Scientist: The target is a DUF7668 domain-containing protein from Acinetobacter: MNDNLKSLYDEGPQAIPSIWRNTIFEIVEACKNYDIGSYNQIKGIVSIDTDNFEEIISDINTYGEFLISLPDQTWESSQCIWKGDSCWHVFIDLFTISEGKSDLILFLTVEIDKNNSFSFNVNNFYVP

The starting nanobody, numbered sequentially along its chain, is: QVQLQESGGGLVQAGGSLRLSCVASGRSISDVAVVWFRQAPGKERKFVAAIRLERTGYAESVKGRFTISRDNAKNTVHLQMNSLKPEDTAVYYCHSRDKATKIHYWGKGTQVTVSS

The predicted pose of the binder on its target:
Amino acid sequence: MNDNLKSLYDEGPQAIPSIWRNTIFEIVEACKNYDIGSYNQIKGIVSIDTDNFEEIISDINTYGEFLISLPDQTWESSQCIWKGDSCWHVFIDLFTISEGKSDLILFLTVEIDKNNSFSFNVNNFYVP
Amino acid sequence: QVQLQESGGGLVQAGGSLRLSCVASGRSISDVAVVWFRQAPGKERKFVAAIRLERTGYAESVKGRFTISRDNAKNTVHLQMNSLKPEDTAVYYCHSRDKATKIHYWGKGTQVTVSS
């Protein structure tokens, strides 16, 4: 395990490790584009059915703005929290066409298995 | 005051078409997102389609069948619904959010009923 991953087990909020950033970018791209096919092809993703994907998309559209691709700016403020039991809660600041940085947050869970592979499960989009 | 008014609902047989309109008053919709939602009895309100400027998005369940468009001269958003199915039966609402005030505006809804 490299030194960047050791801080992930520390108590309290930590920066998003660089090894998760491309996967999180792809998650937001698929959701931004309403594209369940691309979503379910993301490496490490916990697969989602049509009904649950539509619920996730409905959360975004209840906010009432269109997402843009995640800019590098998100990594300055987005956070993850070790919850024990091989699990992190991850909170990603999102950006919209009309606002730039928005109030909308992506909440996802990251788990590590015994082979040190990460899985990503989107919980929801919400305003805190 | 901002108001949204839906129209164009009705009863139609499966395979048929309807065109919904959402007319906005009190502000321009030319540069804001307008979103259609629908709510079947006893169910949560669910996303259908959205439009802002040149950008559109659709729920997977309506992709290829529904088309959202905007007429800026009439301050109106349309939802063209083709190949309608009984599961499209719902009250359809249009929605807009004011970016500056963060206030959400909803229309009163228009009923769409698709018989088998």

Colleague: All structures and changes in binding here are computed, and none is confirmed by measurement.

Scientist: What does V35L do in the nanobody's CDR1?

Colleague: Predicted binding is greatly reduced. Valine rests against target N61, while the leucine variant has no reliable modelled placement. There may be too little room for a longer side chain.

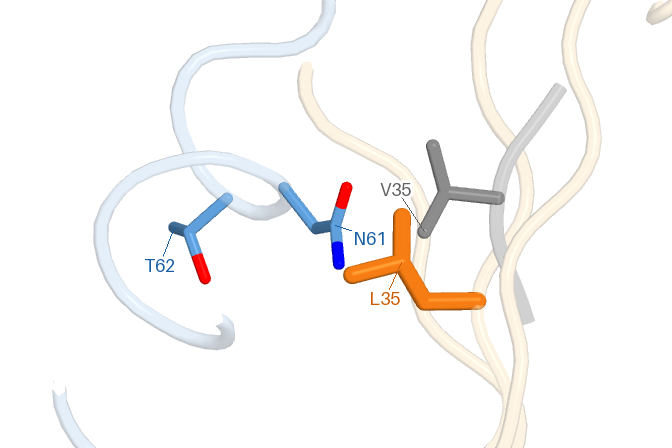
V35L beside target N61 and T62, with the old side chain gray, the new one orange and target residues blue. In every panel, a dashed line is a polar contact in that particular model; some don't hold up in repeat predictions, and the text doesn't count them.

Scientist: And R55S, in CDR2?

Colleague: It sharply reduces predicted binding. Despite the nearby positive charge of target K32, arginine hydrogen-bonds to the backbone of K32 and L67 and lies against F66 and I97. The serine variant cannot be placed confidently, perhaps because serine is too small to cover that surface.

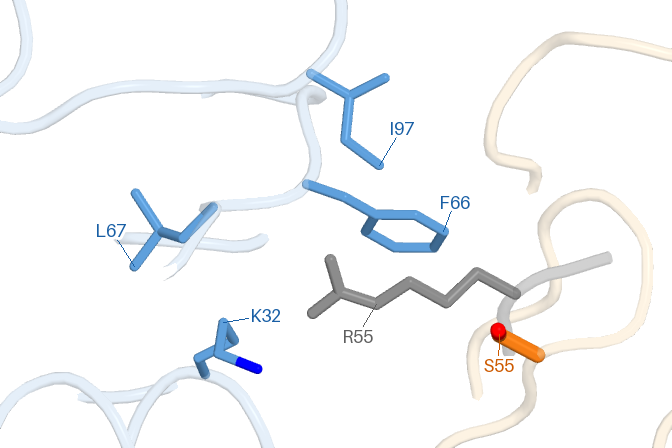
R55S with target K32, F66, L67 and I97.

Scientist: What about I51L, also in CDR2?

Colleague: Predicted binding is again much reduced, with no trustworthy bound arrangement. Isoleucine only grazes target F66, so direct contacts explain little. Its shape may support the loop.

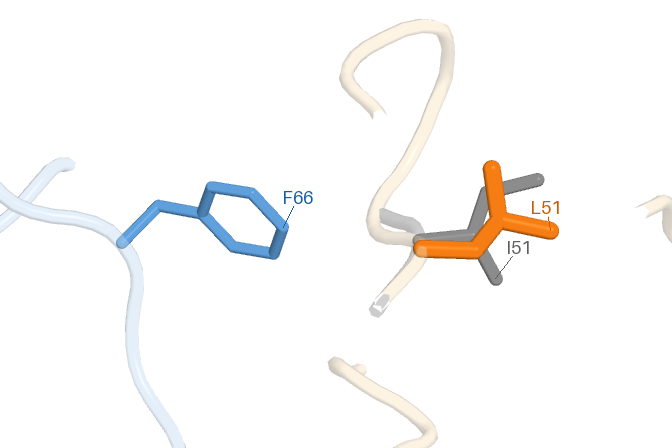
I51L near target F66.

Scientist: How does neighbouring A50T fare?

Colleague: Predicted binding is improved, and this variant becomes the parent. Threonine sits against target F66 as alanine did, while binder R55 loses its hydrogen bond to target L67. The contacts don't account for the gain.

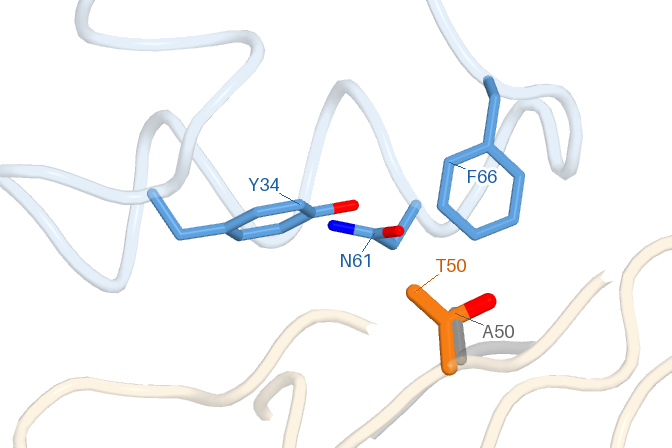
A50T with target Y34, N61 and F66.

Scientist: What if V35L is made on this parent?

Colleague: It reduces predicted binding heavily. Leucine presses on target N61, which valine only brushes in this parent, and binder R55 regains its bond to target L67. More contact need not mean a better fit, and both backgrounds favor the smaller valine.

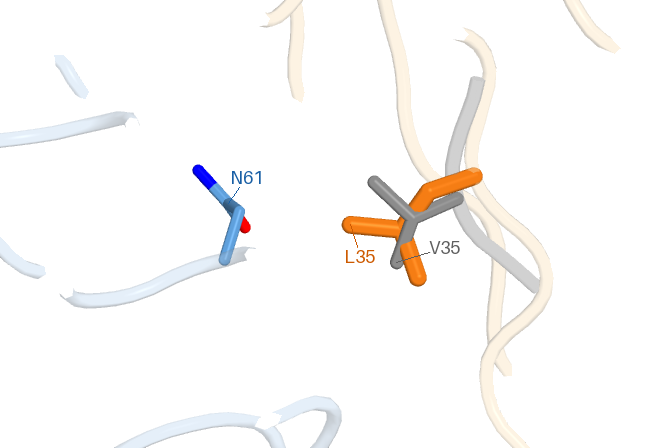
V35L beside target N61.

Scientist: How about R52Q+K99S, spanning CDR2 and CDR3?

Colleague: The pair improves predicted binding and is carried forward. Glutamine keeps arginine's contacts with target F66 and I97 and adds a hydrogen bond to S98. Serine gives up lysine's bond to that residue's backbone and only skims the target.

Elsewhere, binder R55 recovers its bond to target L67, while some framework contacts go, including hydrogen bonds to target S58 and E54. Neither mutation can be credited alone.

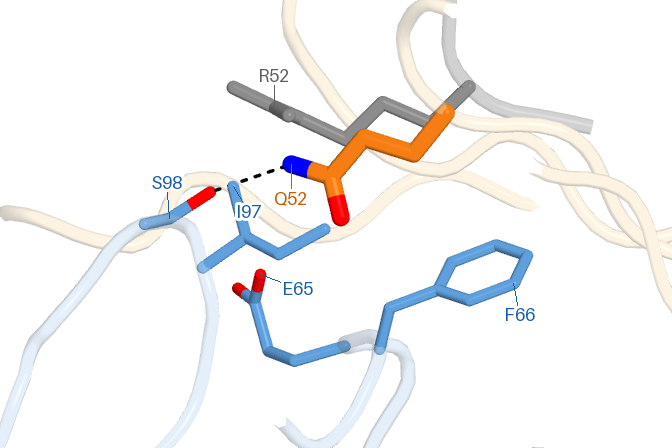
R52Q with target E65, F66, I97 and S98.

Scientist: What happens with R55K+K102R, in CDR2 and CDR3?

Colleague: Predicted binding is reduced, although both positions stay positive. Lysine at 55 lies against target F66 and I97 but lacks arginine's backbone hydrogen bonds. Arginine at 102 keeps the salt bridge to target D103. Binder Q52 also loses its bond to target S98, and binder R97 some contact with target E65. Either mutation could be responsible.

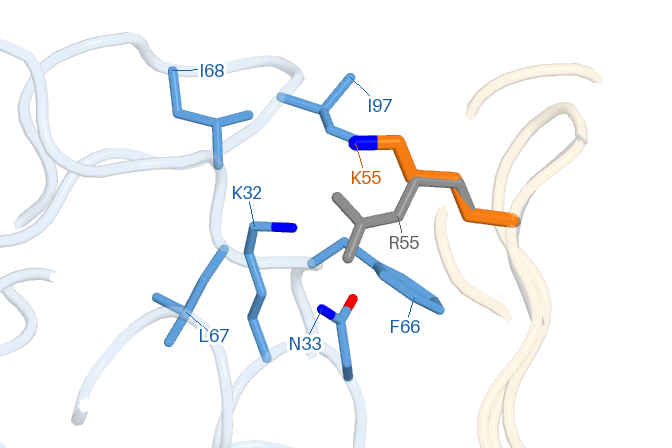
R55K with target K32, F66, L67, I97 and nearby residues.

Scientist: And L53I, in CDR2?

Colleague: Predicted binding is essentially unchanged, so the parent stays. Both side chains make only glancing contact with target I97, which probably leaves their branching unimportant.

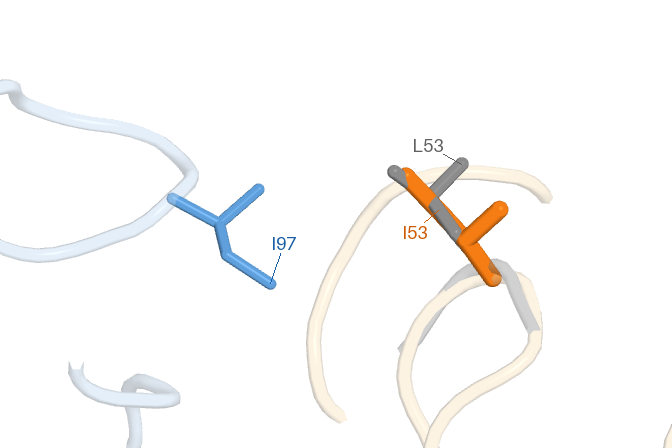
L53I near target I97.

Scientist: What does the reversal T50A do?

Colleague: It improves predicted binding, giving a new parent. Threonine now touches target Y34 as well as F66, whereas alanine touches only F66. The preference has flipped since R52Q+K99S came in, so the better residue here seems to depend on its surroundings.

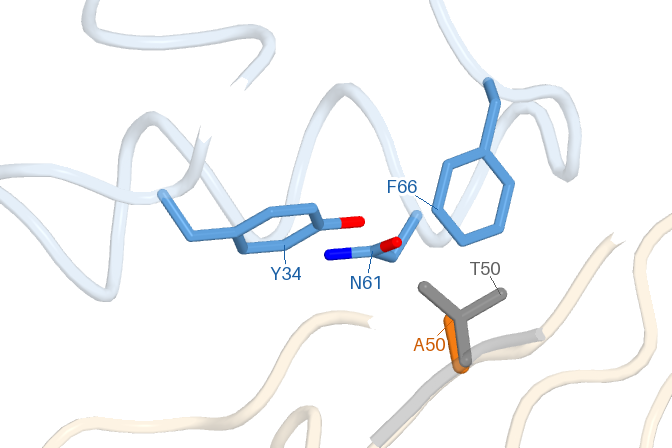
T50A with target Y34, N61 and F66.

Scientist: How does G57A turn out in CDR2?

Colleague: Predicted binding is reduced. Glycine hardly meets target Y34 and F66, and alanine's methyl group rests on both. However, framework F47 loses contact with target I57 and S58, and binder R55 no longer packs against target K32. The methyl may wedge the surfaces apart.

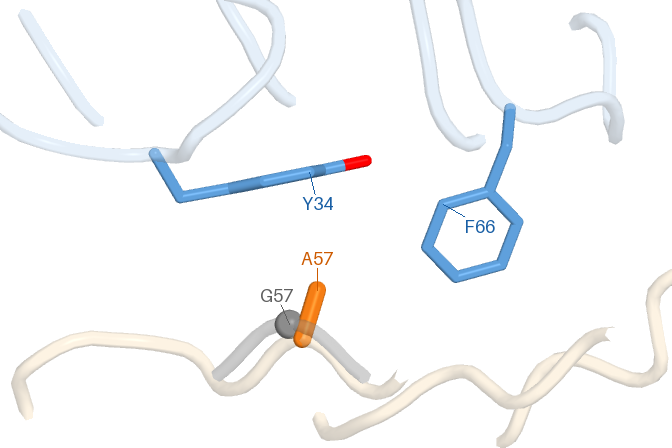
G57A with target Y34 and F66.

Scientist: What about R55V?

Colleague: That reduces predicted binding too. Valine keeps contact with target F66 but loses K32, I97 and both backbone hydrogen bonds. It is plausibly too short to stand in for arginine.

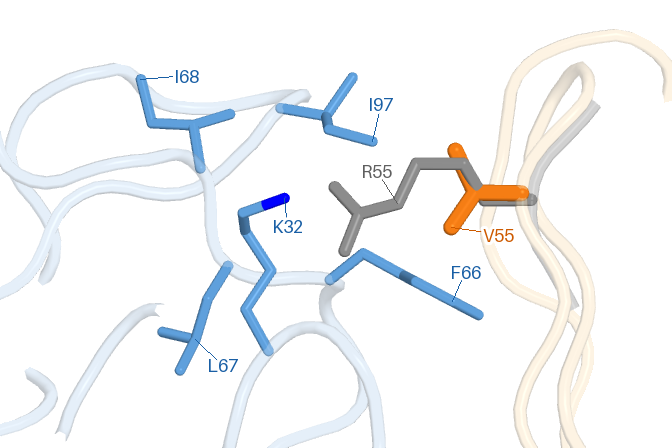
R55V with target K32, F66, L67, I68 and I97.

Scientist: And K102R by itself?

Colleague: Predicted binding is reduced. The salt bridge to target D103 survives, while target E65 gains a hydrogen bond from binder Q52 and loses packing against binder R97. The bulkier charged group may shift its neighbours. This could explain some of the loss with R55K+K102R, so the effect of R55K remains uncertain.

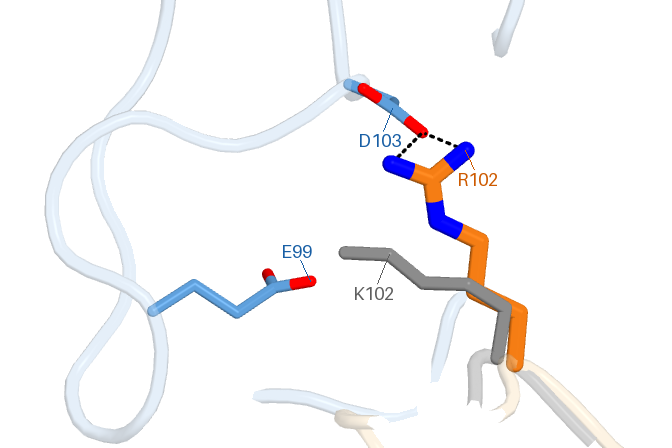
K102R with target E99 and D103.

Scientist: What comes of Q52V?

Colleague: A large reduction in predicted binding, with no dependable model of the complex. Glutamine lies along target F66 and I97 and hydrogen-bonds to S98. Arginine served here without that bond, so the likelier problem is valine's short, branched shape.

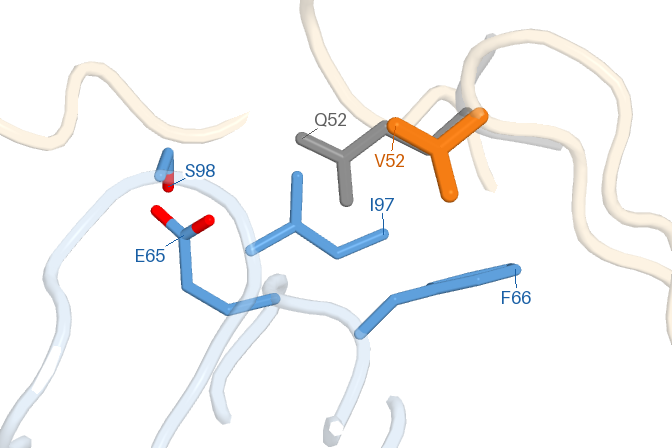
Q52V with target E65, F66, I97 and S98.

Scientist: How does R55L+S99P do?

Colleague: Predicted binding is about the same, and the parent is kept. Leucine retains only target F66 among arginine's contacts, while proline settles against target S98, which serine just brushed. Arginine's hydrogen bonds are therefore dispensable in this combination. Leucine may cover F66 better than valine does, or proline may offset a loss.

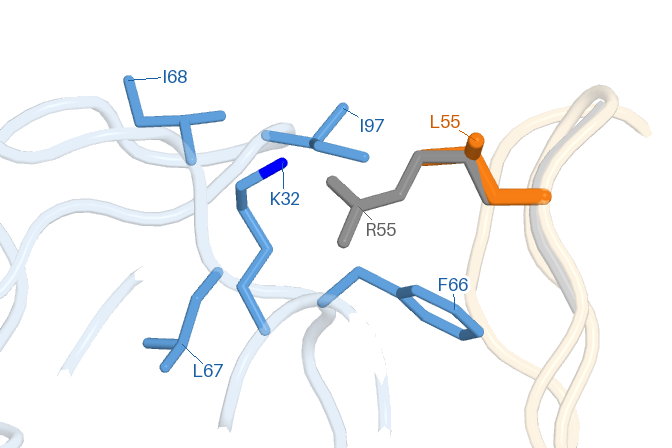
R55L with target K32, F66, L67, I68 and I97.

Scientist: What about R97N+S99R, both in CDR3?

Colleague: Predicted binding is drastically reduced. The parent's R97 forms salt bridges with target E65 and E99, hydrogen-bonds to Y63 and lies along Y63 to E65. Short, neutral asparagine cannot make those salt bridges, and an arginine in place of the loosely engaged S99 brings no rescue. The variant has no credible placement, and the two effects cannot be separated.

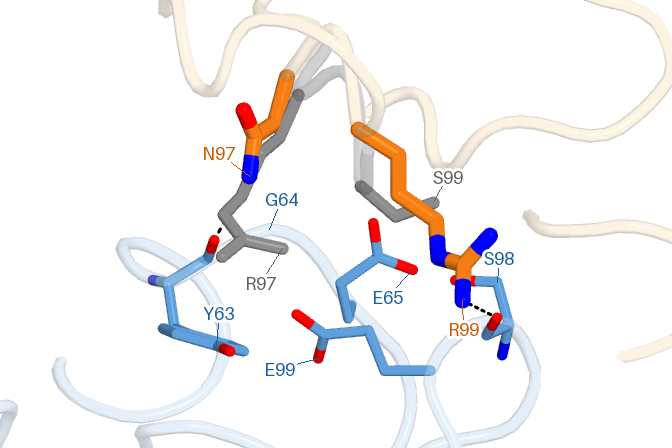
R97N+S99R with target Y63, G64, E65, S98 and E99.

Scientist: And S99P alone?

Colleague: It leaves predicted binding effectively unchanged and is not carried forward. Proline again touches target S98 more closely than serine does. Since that brings no clear gain, leucine at binder position 55 was probably tolerated in its own right.

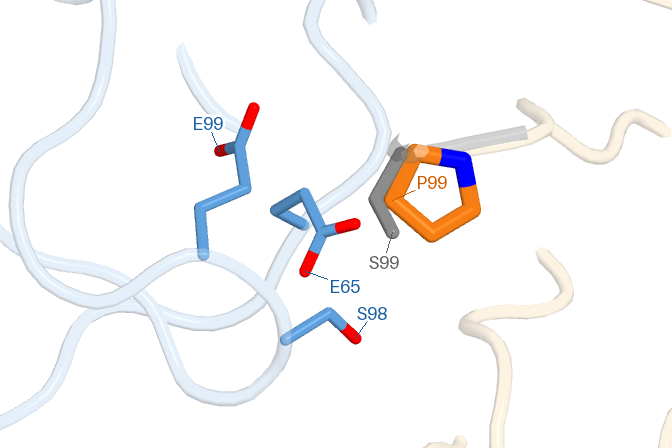
S99P with target E65, S98 and E99.

Scientist: What does R97Y do?

Colleague: Predicted binding is severely reduced, and the variant's position on the target is uncertain. Tyrosine is large and can hydrogen-bond, but has no positive charge for target E65 and E99. With the asparagine variant, this suggests that arginine's charge and reach both matter.

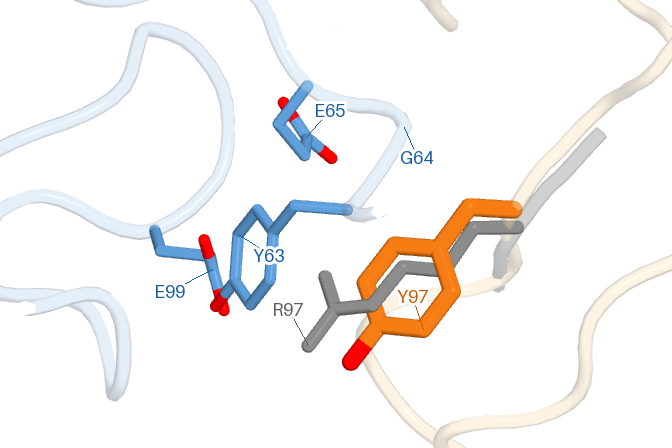
R97Y with target Y63, G64, E65 and E99.

Scientist: And A50L?

Colleague: It strongly reduces predicted binding. Leucine reaches target N61 as well as F66, and binder F47 gains a backbone hydrogen bond to target S58. But binder A33 leaves target F66, and binder Q52 and R55 lose their bonds to target S98 and K32. Framework E44 also approaches the like-charged target E55. Leucine seems too bulky, displacing the nanobody.

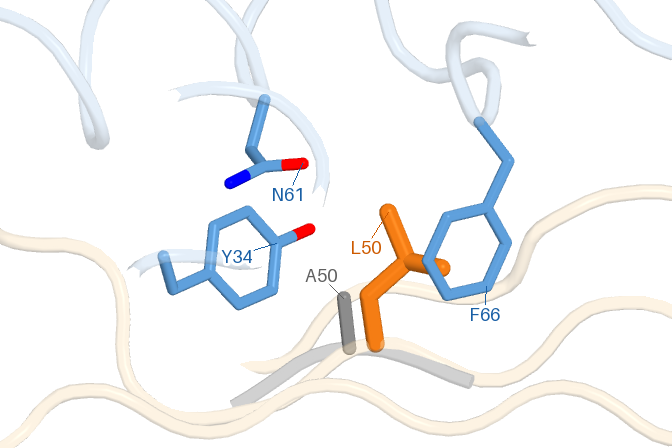
A50L with target Y34, N61 and F66.

Scientist: Which design comes out best overall?

Colleague: The starting nanobody with R52Q+K99S, position 50 having returned to alanine. Its predicted binding is greatly improved over the start, and its interface is modelled with confidence: QVQLQESGGGLVQAGGSLRLSCVASGRSISDVAVVWFRQAPGKERKFVAAIQLERTGYAESVKGRFTISRDNAKNTVHLQMNSLKPEDTAVYYCHSRDSATKIHYWGKGTQVTVSS

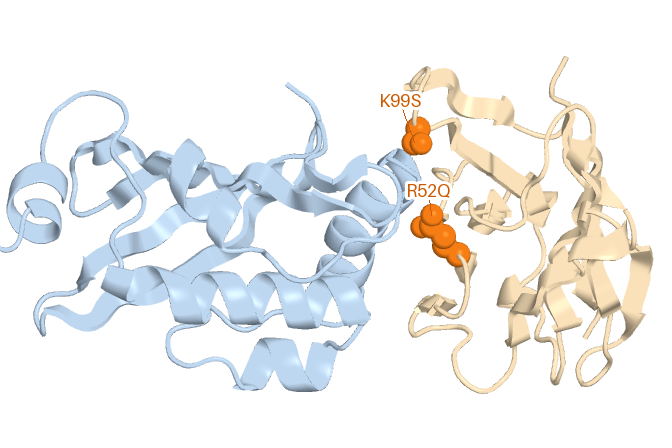
The final complex, with the target pale blue, the binder pale orange and side chains that differ from the start as orange spheres.

Scientist: So what does this target want from a binder?

Colleague: The predictions favor a close fit around target F66, with small binder residues at 33, 50 and 57 and longer ones at 52 and 55. Glutamine suits 52, where it reaches target S98. Arginine suits 55, though leucine appears tolerable.

For the target's acidic residues, they favor binder R97 against E65 and E99, and binder K102 against D103, with binder H104 beside target Y63. Framework F37 and F47 cover the target helix around N61, while binder E60, S61 and K63 add hydrogen bonds, although none of these framework positions is varied. Binder 53 accepts leucine or isoleucine, and 99 serine or proline.

The predictions argue against leucine at binder 35, 50 or 51, alanine at 57, short side chains at 52 or 55, arginine at 102, and losing the charge at 97.